# Tuning an antibody Fv against a phage tail assembly protein

The starting design was an antibody Fv that sat across a largely hydrophobic patch of strand, helix and loop on a phage tail assembly protein from Cyanobacteriota.

Target: MDDSMGFAFVLPKGLVDEGGKVHREGVMRFATAKDEIIGDRHPNVFDYPDYRALVMLSRTIEQLGTLPSVTPEALENLFLVDLDYLLDLYNSINPAEAELVMLGE

Starting Fv: VH: EVQLVQSGAEVKKPGESLKISCKGSGYNFLNSILHWVRQAPGQRLEWMGSIVVGPGNPAYNQKFKDRFVFSLDTSVSTAYLQISSLKAEDTAVYYCARDPALYFDYWGQGTTVTVSS VL: DIQMTQSPSSVSASVGDRVTITCSASQGIYDYLNWYQQKPGKAPKLLIYHVDDLESGVPSRFSGSGSGTDFTLTISSLQPEDFATYYCQYQYFKAVTFGGGTKLEIK

Backbone model:
């Protein structure tokens, strides 16, 4: 029942918040078309296209530790190994070419 | 309770095809990743690949990119492994396994496949 | 291409013994290491995930340790039901490799 909420994960090192608390466990959901639209329009993405990844992660991570909200700003504090892990999880559950592969089946 | 129930044992001849089913119950099948694992008699476990249930694509171990096809029927919470042009070396037990967070917490009971002339 | 080398390939031990099984990765794998038990004719069963996290319902005599490339499964006091084959596994999304297995036999 509770495993229907999304894909559970544990960060390799954990996100350290401004109070010094470490957040390691979380849940990620599938991305939607709405997430893509909002990600493309985020103010920081115009000047910093790579910021789009943080926006997409912030929208699709439903829970990370006891953070009151998962924002792109909070995710700026990720260790690089944790960022790479979250991007790999995101790409694993949202493959860019899923429709082309499904047609070939 | 979480269960993965696989189809029964198969005895086949070389050149034939088969399709193994793996039916999941007791959890949300759509938010899961399933893996296929092979074990030839007396040998180690061998990862064949995975499939993201829902819109996801299958991913194959390079060794199994030919003749082995993963598919889904999400309307009946079932994953399939299809093997074509069977060879004697395909004789093995085939398992499906659930992957919640980079480990396999539930396994199907296994499907024994015997390929002999 | 990460390879997992498991040793020993077999072990003979008596009930009550302490047994240690090792698993080495060909390169650093962080904590992406799991342990499974398999009894004859049965599917594998998860014992330990992420190096040292004990799966629910698994007895506390099982423990895991290690980091980087070298990992250990320890059974502190063997019970009759522990005679089985044990596998380590590296897993990171589409990269999954099992060790060769360690068959634990009664002495």
């Amino acid at each position: 029942m509770d495993d229907s909420m999304g894909f559970a994960f544990v960060l390799p090192k954990g996100l350290v918040d401004e109070g010094g608390k470490v957040h390691r466990e979380g849940v990620m959901r599938f991305a939607t078309a709405k997430d893509e639209i909002i990600g493309d329009r985020h103010p920081n993405v115009f000047d910093y296209p790579d910021y789009r990844a943080l926006v997409m992660l912030s929208r699709t991570i439903e829970q990370l530790g006891t953070l009151p909200s998962v924002t792109p700003e909070a995710l700026e504090n990720l260790f690089l190994v944790d960022l790479d892990y979250l991007l790999d999880l995101y790409n694993s559950i949202n493959p860019a070419e899923a429709e082309l592969v499904m047609l070939g089946e | 309770e979480v269960q993965l129930v696989q189809s029964g044992a198969e005895v086949k001849k070389p050149g034939e095809s088969l399709k193994i089913s793996c039916k999941g119950s007791g959890y949300n099948f759509l938010n899961s990743i399933l893996h296929w694992v092979r074990q030839a008699p007396g040998q180690r476990l061998e990862w064949m690949g995975s499939i993201v249930v829902g819109p996801g694509n299958p991913a194959y171990n390079q060794k199994f990119k030919d003749r082995f096809v993963f598919s889904l029927d999400t309307s009946v919470s079932t994953a399939y492994l299809q093997i074509s042009s069977l060879k004697a070396e395909d004789t093995a037990v085939y398992y499906c396994a659930r992957d919640p967070a980079l480990y396999f917490d539930y396994w199907g009971q296994g499907t024994t496949v015997t390929v002999s002339s | 291409d990460i390879q997992m080398t498991q040793s020993p390939s077999s072990v003979s031990a008596s009930v009550g013994d302490r047994v240690t099984i090792t698993c080495s990765a060909s390169q650093g794998i962080y904590d992406y290491l799991n342990w499974y038990q398999q009894k004859p004719g049965k599917a594998p069963k998860l014992l330990i995930y992420h190096v040292d996290d004990l799966e629910s319902g698994v007895p506390s005599r099982f423990s895991g340790s290690g980091s980087g490339t070298d990992f250990t499964l320890t059974i502190s006091s063997l019970q009759p039901e522990d005679f089985a084959t044990y596998y380590c596994q590296y897993q990171y999304f589409k990269a999954v490799t099992f060790g060769g297995g360690t068959k634990l036999e009664i002495k």

Numbering is sequential along each chain, and residues not marked heavy or light belong to the target. Heavy Ile33 rested on Phe7, while heavy Val52, Pro55 and Asn57 met target Ile93, Phe30 and Pro95, respectively. Light Tyr30, Tyr32, Tyr92 and Phe93 lined the target's helical surface from Val81 to Ser92.

Every structure here was predicted, and every binding outcome was computed from those models rather than measured.

## Round 1: heavy Asn31Gln

With heavy Asn31Gln, predicted affinity slipped. The original CDR-H1 asparagine only grazed the target's N-terminal stretch and Phe30. The variant could not be placed reliably, so contacts offered no explanation.

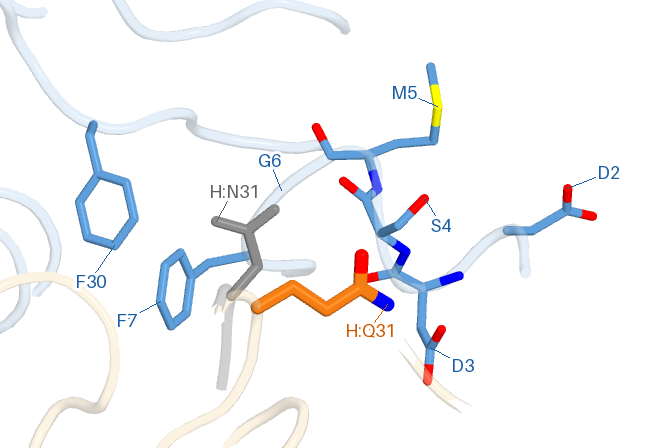
Heavy Asn31Gln overlaid on the earlier pose, with the old side chain gray, the new one orange, and target residues including Ser4, Gly6 and Phe7 blue. Throughout, dashed lines are the polar contacts of just the one model drawn; only those that persist from model to model count as bonds in the text.

## Round 2: heavy Val52Tyr

The heavy Val52Tyr variant was predicted to engage the target less strongly than the starting design, which remained the lead. Valine had sat against Ile93. Tyrosine may have been too bulky for this CDR-H2 site, though its pose was uncertain.

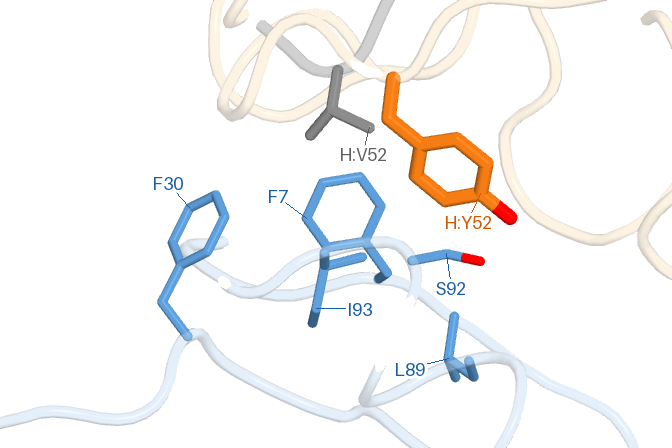
Heavy Val52Tyr near target Phe7, Phe30 and Ile93.

## Round 3: heavy Pro100Tyr

The modelled affinity of heavy Pro100Tyr came out far ahead, making it the current lead. Proline had hardly reached Ala8, whereas tyrosine packed against it. Heavy Ala101 also gained Phe9, heavy Leu102 gained Tyr85, and light Tyr32 gained Pro12. Replacing a rigid proline with a broad ring probably helped CDR-H3 settle along the target strand.

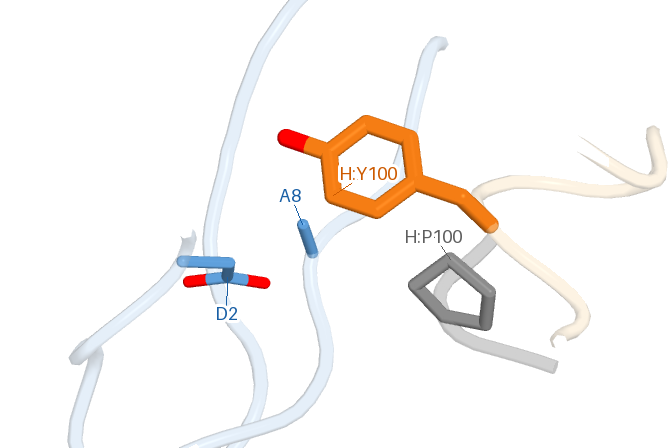
Heavy Pro100Tyr with target Asp2 and Ala8.

## Round 4: heavy Ile33His

Next came heavy Ile33His, whose computed binding was weaker than the current lead's. Histidine still touched Phe7, but heavy Asn57 lost Pro95 and light Tyr30 lost Val81. A polar ring may have suited the phenylalanine less well than an aliphatic side chain.

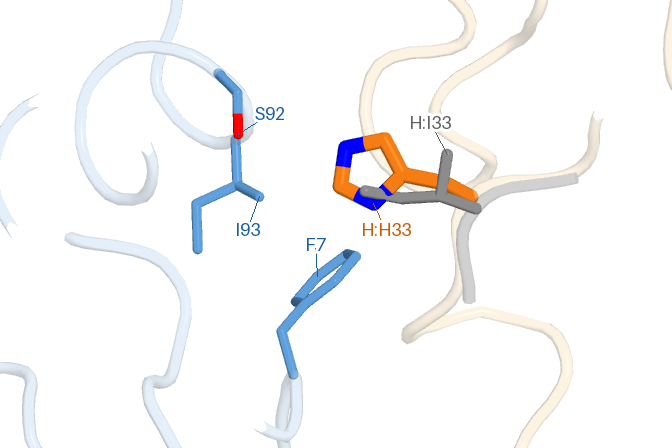
Heavy Ile33His beside target Phe7, Ser92 and Ile93.

## Round 5: light Phe93Trp

Predicted binding strength for light Phe93Trp seemed lower than for the current lead. Phenylalanine had contacted Tyr85, Asp88, Leu89 and Ser92. Tryptophan hydrogen-bonded to the Tyr85 backbone but gave up Ser92, and heavy Pro55 lost Pro95. Despite gains elsewhere, the larger ring apparently fitted the helix less well.

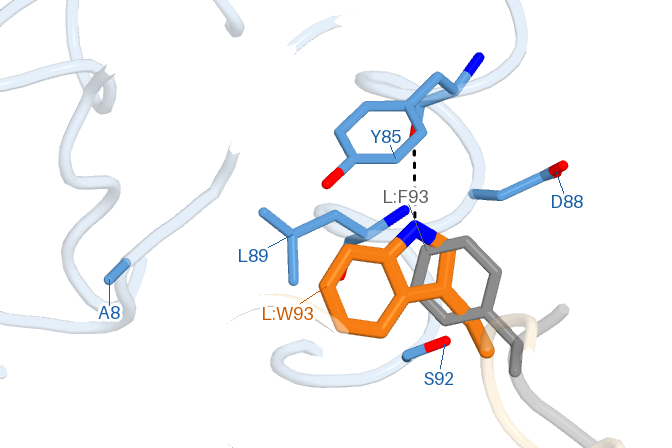
Light Phe93Trp against target Tyr85, Asp88, Leu89 and Ser92.

## Round 6: heavy Pro55Leu

Where heavy Pro55Leu was made, predicted affinity climbed, and the mutation was kept. Leucine retained proline's contacts with Phe30 and Pro95 and added Ile93, plausibly filling this hydrophobic corner better. Heavy Asn28 gained a hydrogen bond to the Ser4 backbone, while heavy Asn57 left Pro95.

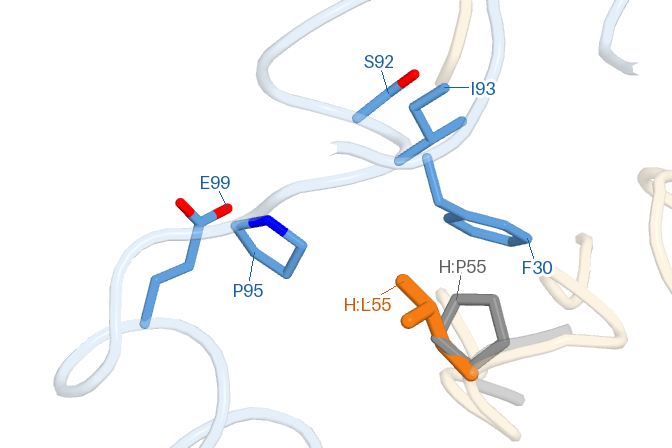
Heavy Pro55Leu among target Phe30, Ile93 and Pro95.

## Round 7: heavy Ile33Trp and Leu55Phe

The variant combining heavy Ile33Trp and heavy Leu55Phe was modelled as binding less strongly than the current lead. Tryptophan kept Phe7 and added Ser92 and Ile93, while phenylalanine retained leucine's partners. The extra bulk may have crowded their shared surface, but neither mutation could be blamed alone.

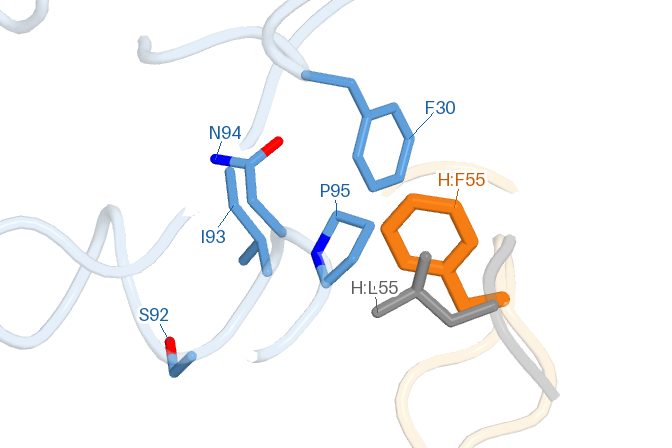
Heavy Leu55Phe with target Phe30, Ile93 and Pro95.

## Round 8: heavy Asn31Gly

Set against the current lead, heavy Asn31Gly came out far behind in predicted affinity. Asparagine had hydrogen-bonded to the Ser4 backbone and lain against Gly6. Glycine bonded to Ser4 through its own backbone but lost the Gly6 packing, and may also have loosened the loop.

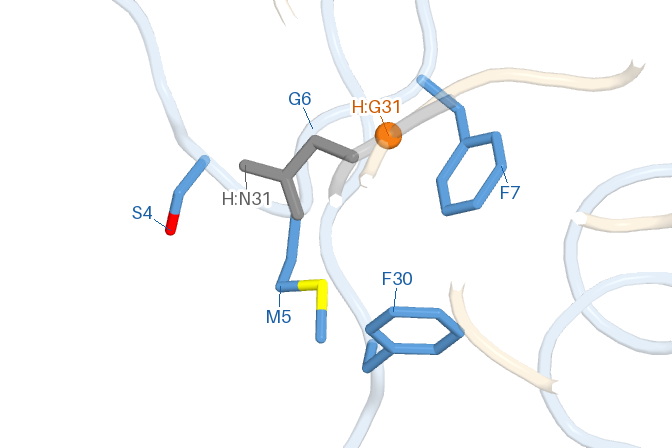
Heavy Asn31Gly beside target Ser4, Met5 and Gly6.

## Round 9: light Tyr32Trp and Asp53Lys

Light Tyr32Trp and light Asp53Lys were assessed together, and computed binding was stronger than the current lead's. Both were carried forward. Tryptophan spanned Pro12 and Tyr85, where tyrosine had held only Pro12. Lysine gave up aspartate's salt bridge to Arg24 and found no lasting partner.

Elsewhere, heavy Tyr27 and Arg98 picked up target Asp2, CDR-H1 hydrogen bonding shifted from Ser4 to Met5, and light His50 lost Val10. The wider ring was a plausible contributor, but the two effects were never separated.

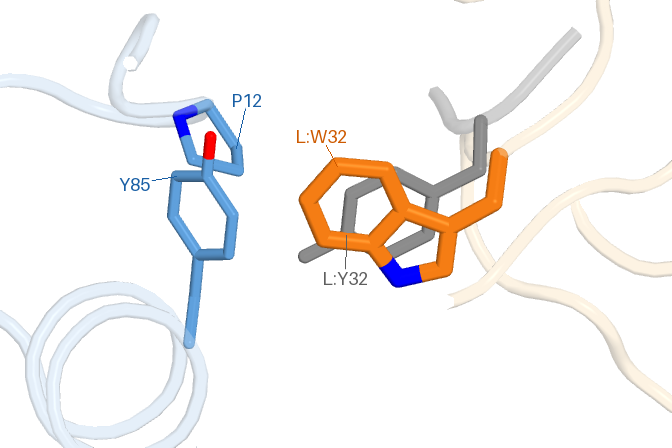
Light Tyr32Trp with target Pro12 and Tyr85.

## Round 10: heavy Tyr27Pro and Leu102Ile

With heavy Tyr27Pro and heavy Leu102Ile, modelled affinity fell. Proline lost tyrosine's contact with Asp2, while isoleucine stayed on Tyr85. CDR-H1 contacts rearranged, and light Tyr30 left Pro12 and Val81. Either mutation could have been responsible.

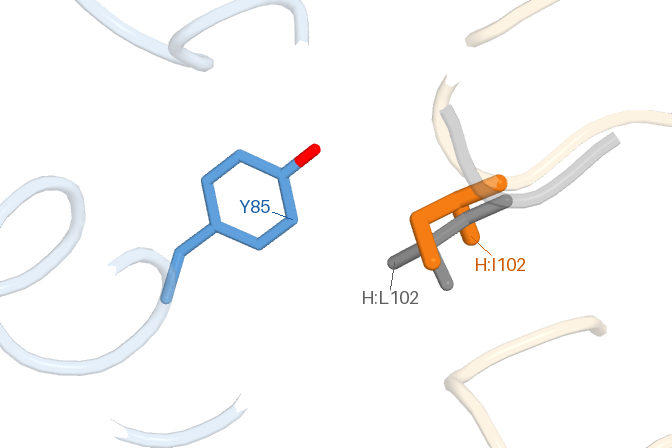
Heavy Leu102Ile against target Tyr85.

## Round 11: heavy Tyr103Trp

The heavy Tyr103Trp variant was predicted to engage the target more strongly than the current lead, and replaced it. Tyrosine had made no consistent contact, whereas tryptophan reached Val10, as light His50 now did again. Heavy Asn28 regained Ser4, while the Asp2 and Met5 contacts from round 9 disappeared. With so much shifting, no single contact accounted for the gain.

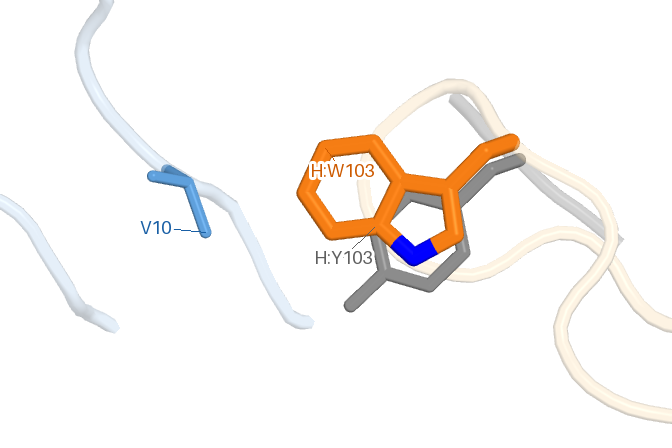
Heavy Tyr103Trp beside target Val10.

## Round 12: heavy Ser32Ala and light Tyr30Arg

For heavy Ser32Ala paired with light Tyr30Arg, computed binding was far weaker than the current lead's. Alanine, like serine, only brushed Phe7. Arginine kept Val81 but lost Pro12, and heavy Val52 and Ala101 lost target Phe7 and Val10, respectively. Putting a charge on a nonpolar patch may have hurt, though the alanine could also have contributed.

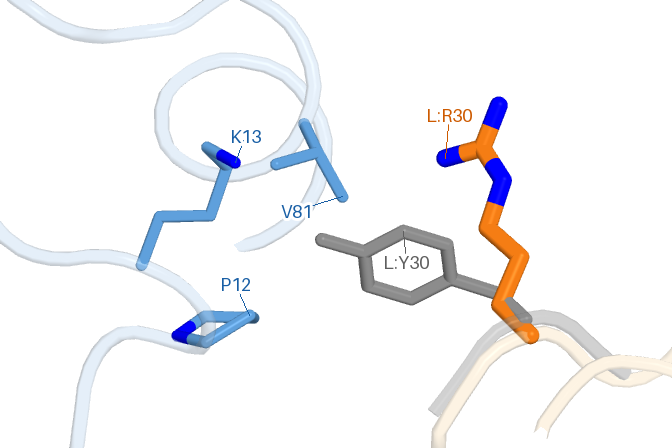
Light Tyr30Arg near target Pro12, Lys13 and Val81.

## Round 13: heavy Trp103Met

Predicted binding for heavy Trp103Met seemed about level with the current lead, so tryptophan stayed. Methionine had no stable target contact, and light His50 also lost Val10. Touching Val10 therefore looked dispensable here. Perhaps both residues suited the loop's own packing better than tyrosine had.

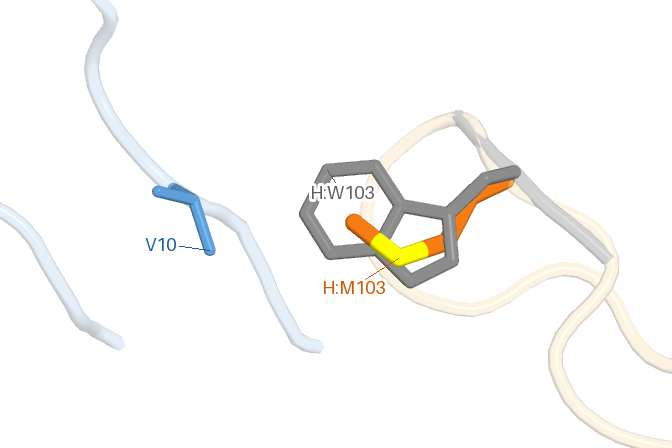
Heavy Trp103Met with target Val10.

## Round 14: light Tyr92Asn

Where light Tyr92Asn was made, predicted affinity dropped sharply. Tyrosine had both packed against Asp88 and hydrogen-bonded to it. Asparagine did neither, probably because it was too short. Light Tyr30 also lost Pro12, and light Lys53 came close to the similarly charged Arg24.

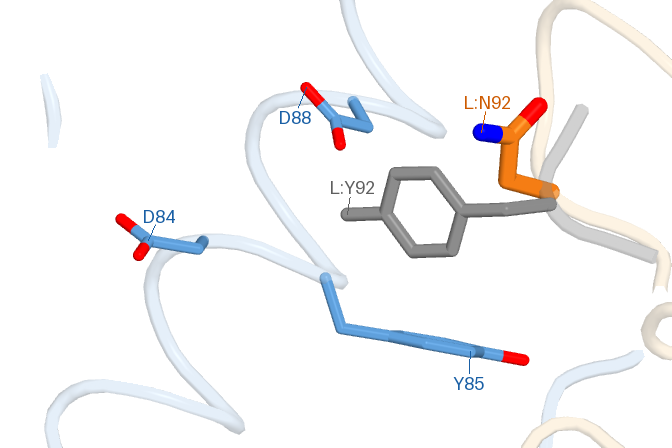
Light Tyr92Asn near target Asp84, Tyr85 and Asp88.

## Round 15: light Tyr30Trp

In the model, light Tyr30Trp bound less strongly than the current lead. Both rings lay against Pro12 and Val81, so the contacts left the decline unexplained.

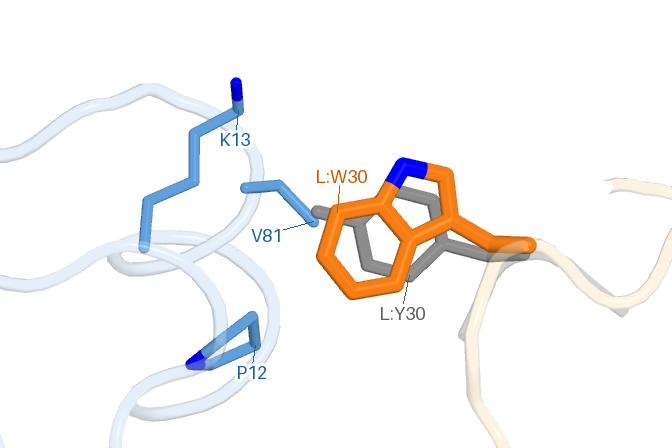
Light Tyr30Trp beside target Pro12, Lys13 and Val81.

## Round 16: heavy Asn31Asp

The computed affinity of heavy Asn31Asp came out far behind the current lead's. Aspartate kept Gly6 and added Met5, and heavy Leu55 gained Asn94. Since aspartate and asparagine have nearly the same shape, the likelier problem was a negative charge near the target's acidic N-terminus, or loss of the amide's hydrogen-bond donor.

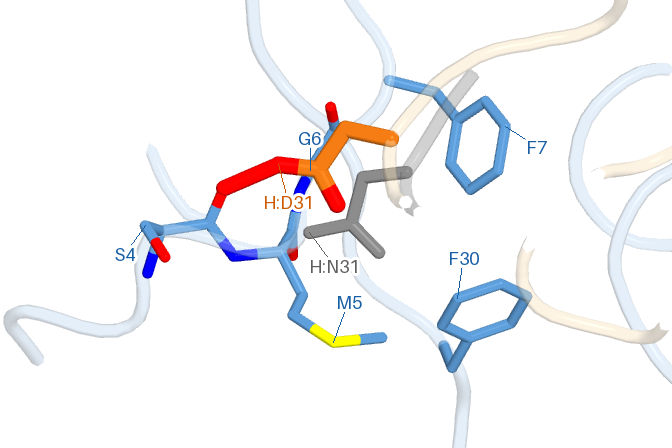
Heavy Asn31Asp with target Ser4, Met5 and Gly6.

## Round 17: heavy Leu102Val

This round assessed heavy Leu102Val, whose predicted binding was weaker than the current lead's. Valine still met Tyr85, but heavy Ala101 and light His50 lost Val10, and light Tyr30 lost Pro12. Branching next to the backbone may have shifted CDR-H3, which would also fit the isoleucine variant in round 10.

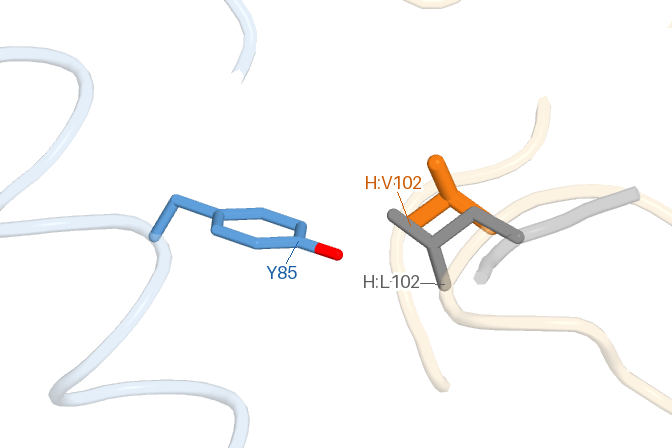
Heavy Leu102Val against target Tyr85.

## Round 18: heavy Ile33Arg

Modelled binding strength for heavy Ile33Arg seemed far lower than for the current lead. Arginine stayed on Phe7, but heavy Asn28 lost Ser4, heavy Leu55 lost Phe30 and heavy Ala101 lost Val10, while light Lys53 approached Arg24. A long, charged side chain at this hydrophobic site probably disturbed the wider fit.

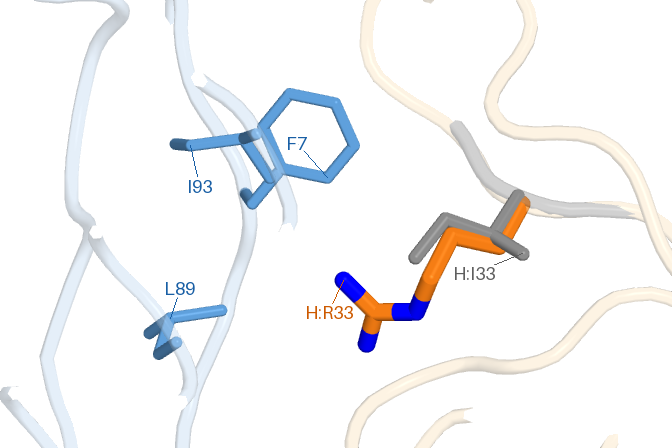
Heavy Ile33Arg among target Phe7, Leu89 and Ile93.

## The final design and what the target wants

The best design came from round 11 and was predicted to bind far better than the start, with a confidently modelled interface. It carried heavy Pro55Leu, Pro100Tyr and Tyr103Trp, plus light Tyr32Trp and Asp53Lys.

Final Fv: VH: EVQLVQSGAEVKKPGESLKISCKGSGYNFLNSILHWVRQAPGQRLEWMGSIVVGLGNPAYNQKFKDRFVFSLDTSVSTAYLQISSLKAEDTAVYYCARDYALWFDYWGQGTTVTVSS VL: DIQMTQSPSSVSASVGDRVTITCSASQGIYDWLNWYQQKPGKAPKLLIYHVDKLESGVPSRFSGSGSGTDFTLTISSLQPEDFATYYCQYQYFKAVTFGGGTKLEIK

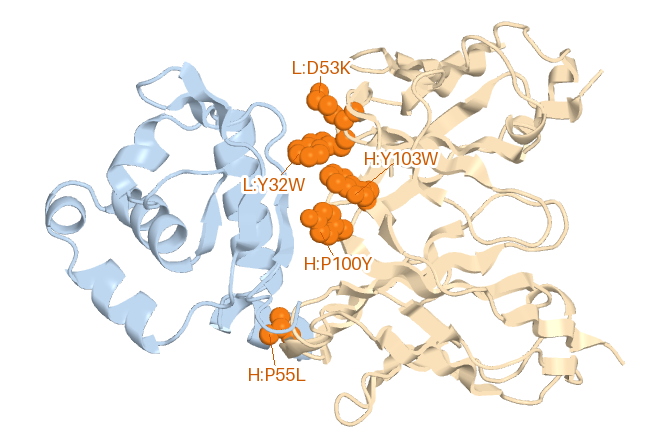
The final complex, with the target pale blue, the binder pale orange and side chains that differ from the start as orange spheres.

The predictions favored a CDR-H3 lying along target Ala8 to Val10, with tyrosine at heavy 100, leucine at heavy 102 against Tyr85, and tryptophan or methionine at heavy 103. Nearby, they favored modest aliphatic side chains: heavy Ile33 and Val52 on target Phe7, and heavy Leu55 among target Phe30, Ile93 and Pro95. Heavy 31 did best as a neutral asparagine.

On the light chain, the models favored aromatics: light Tyr30 and Trp32 (the latter tested only alongside light Lys53) around target Pro12, light Tyr92 bonded to Asp88, and light Phe93 on the helix.

The predictions argued against charge at heavy 31 or 33, shortening heavy 31, heavy 102 or light 92, and enlarging heavy 52, light 30 or light 93. Extra contacts alone did not reliably mean better predicted binding.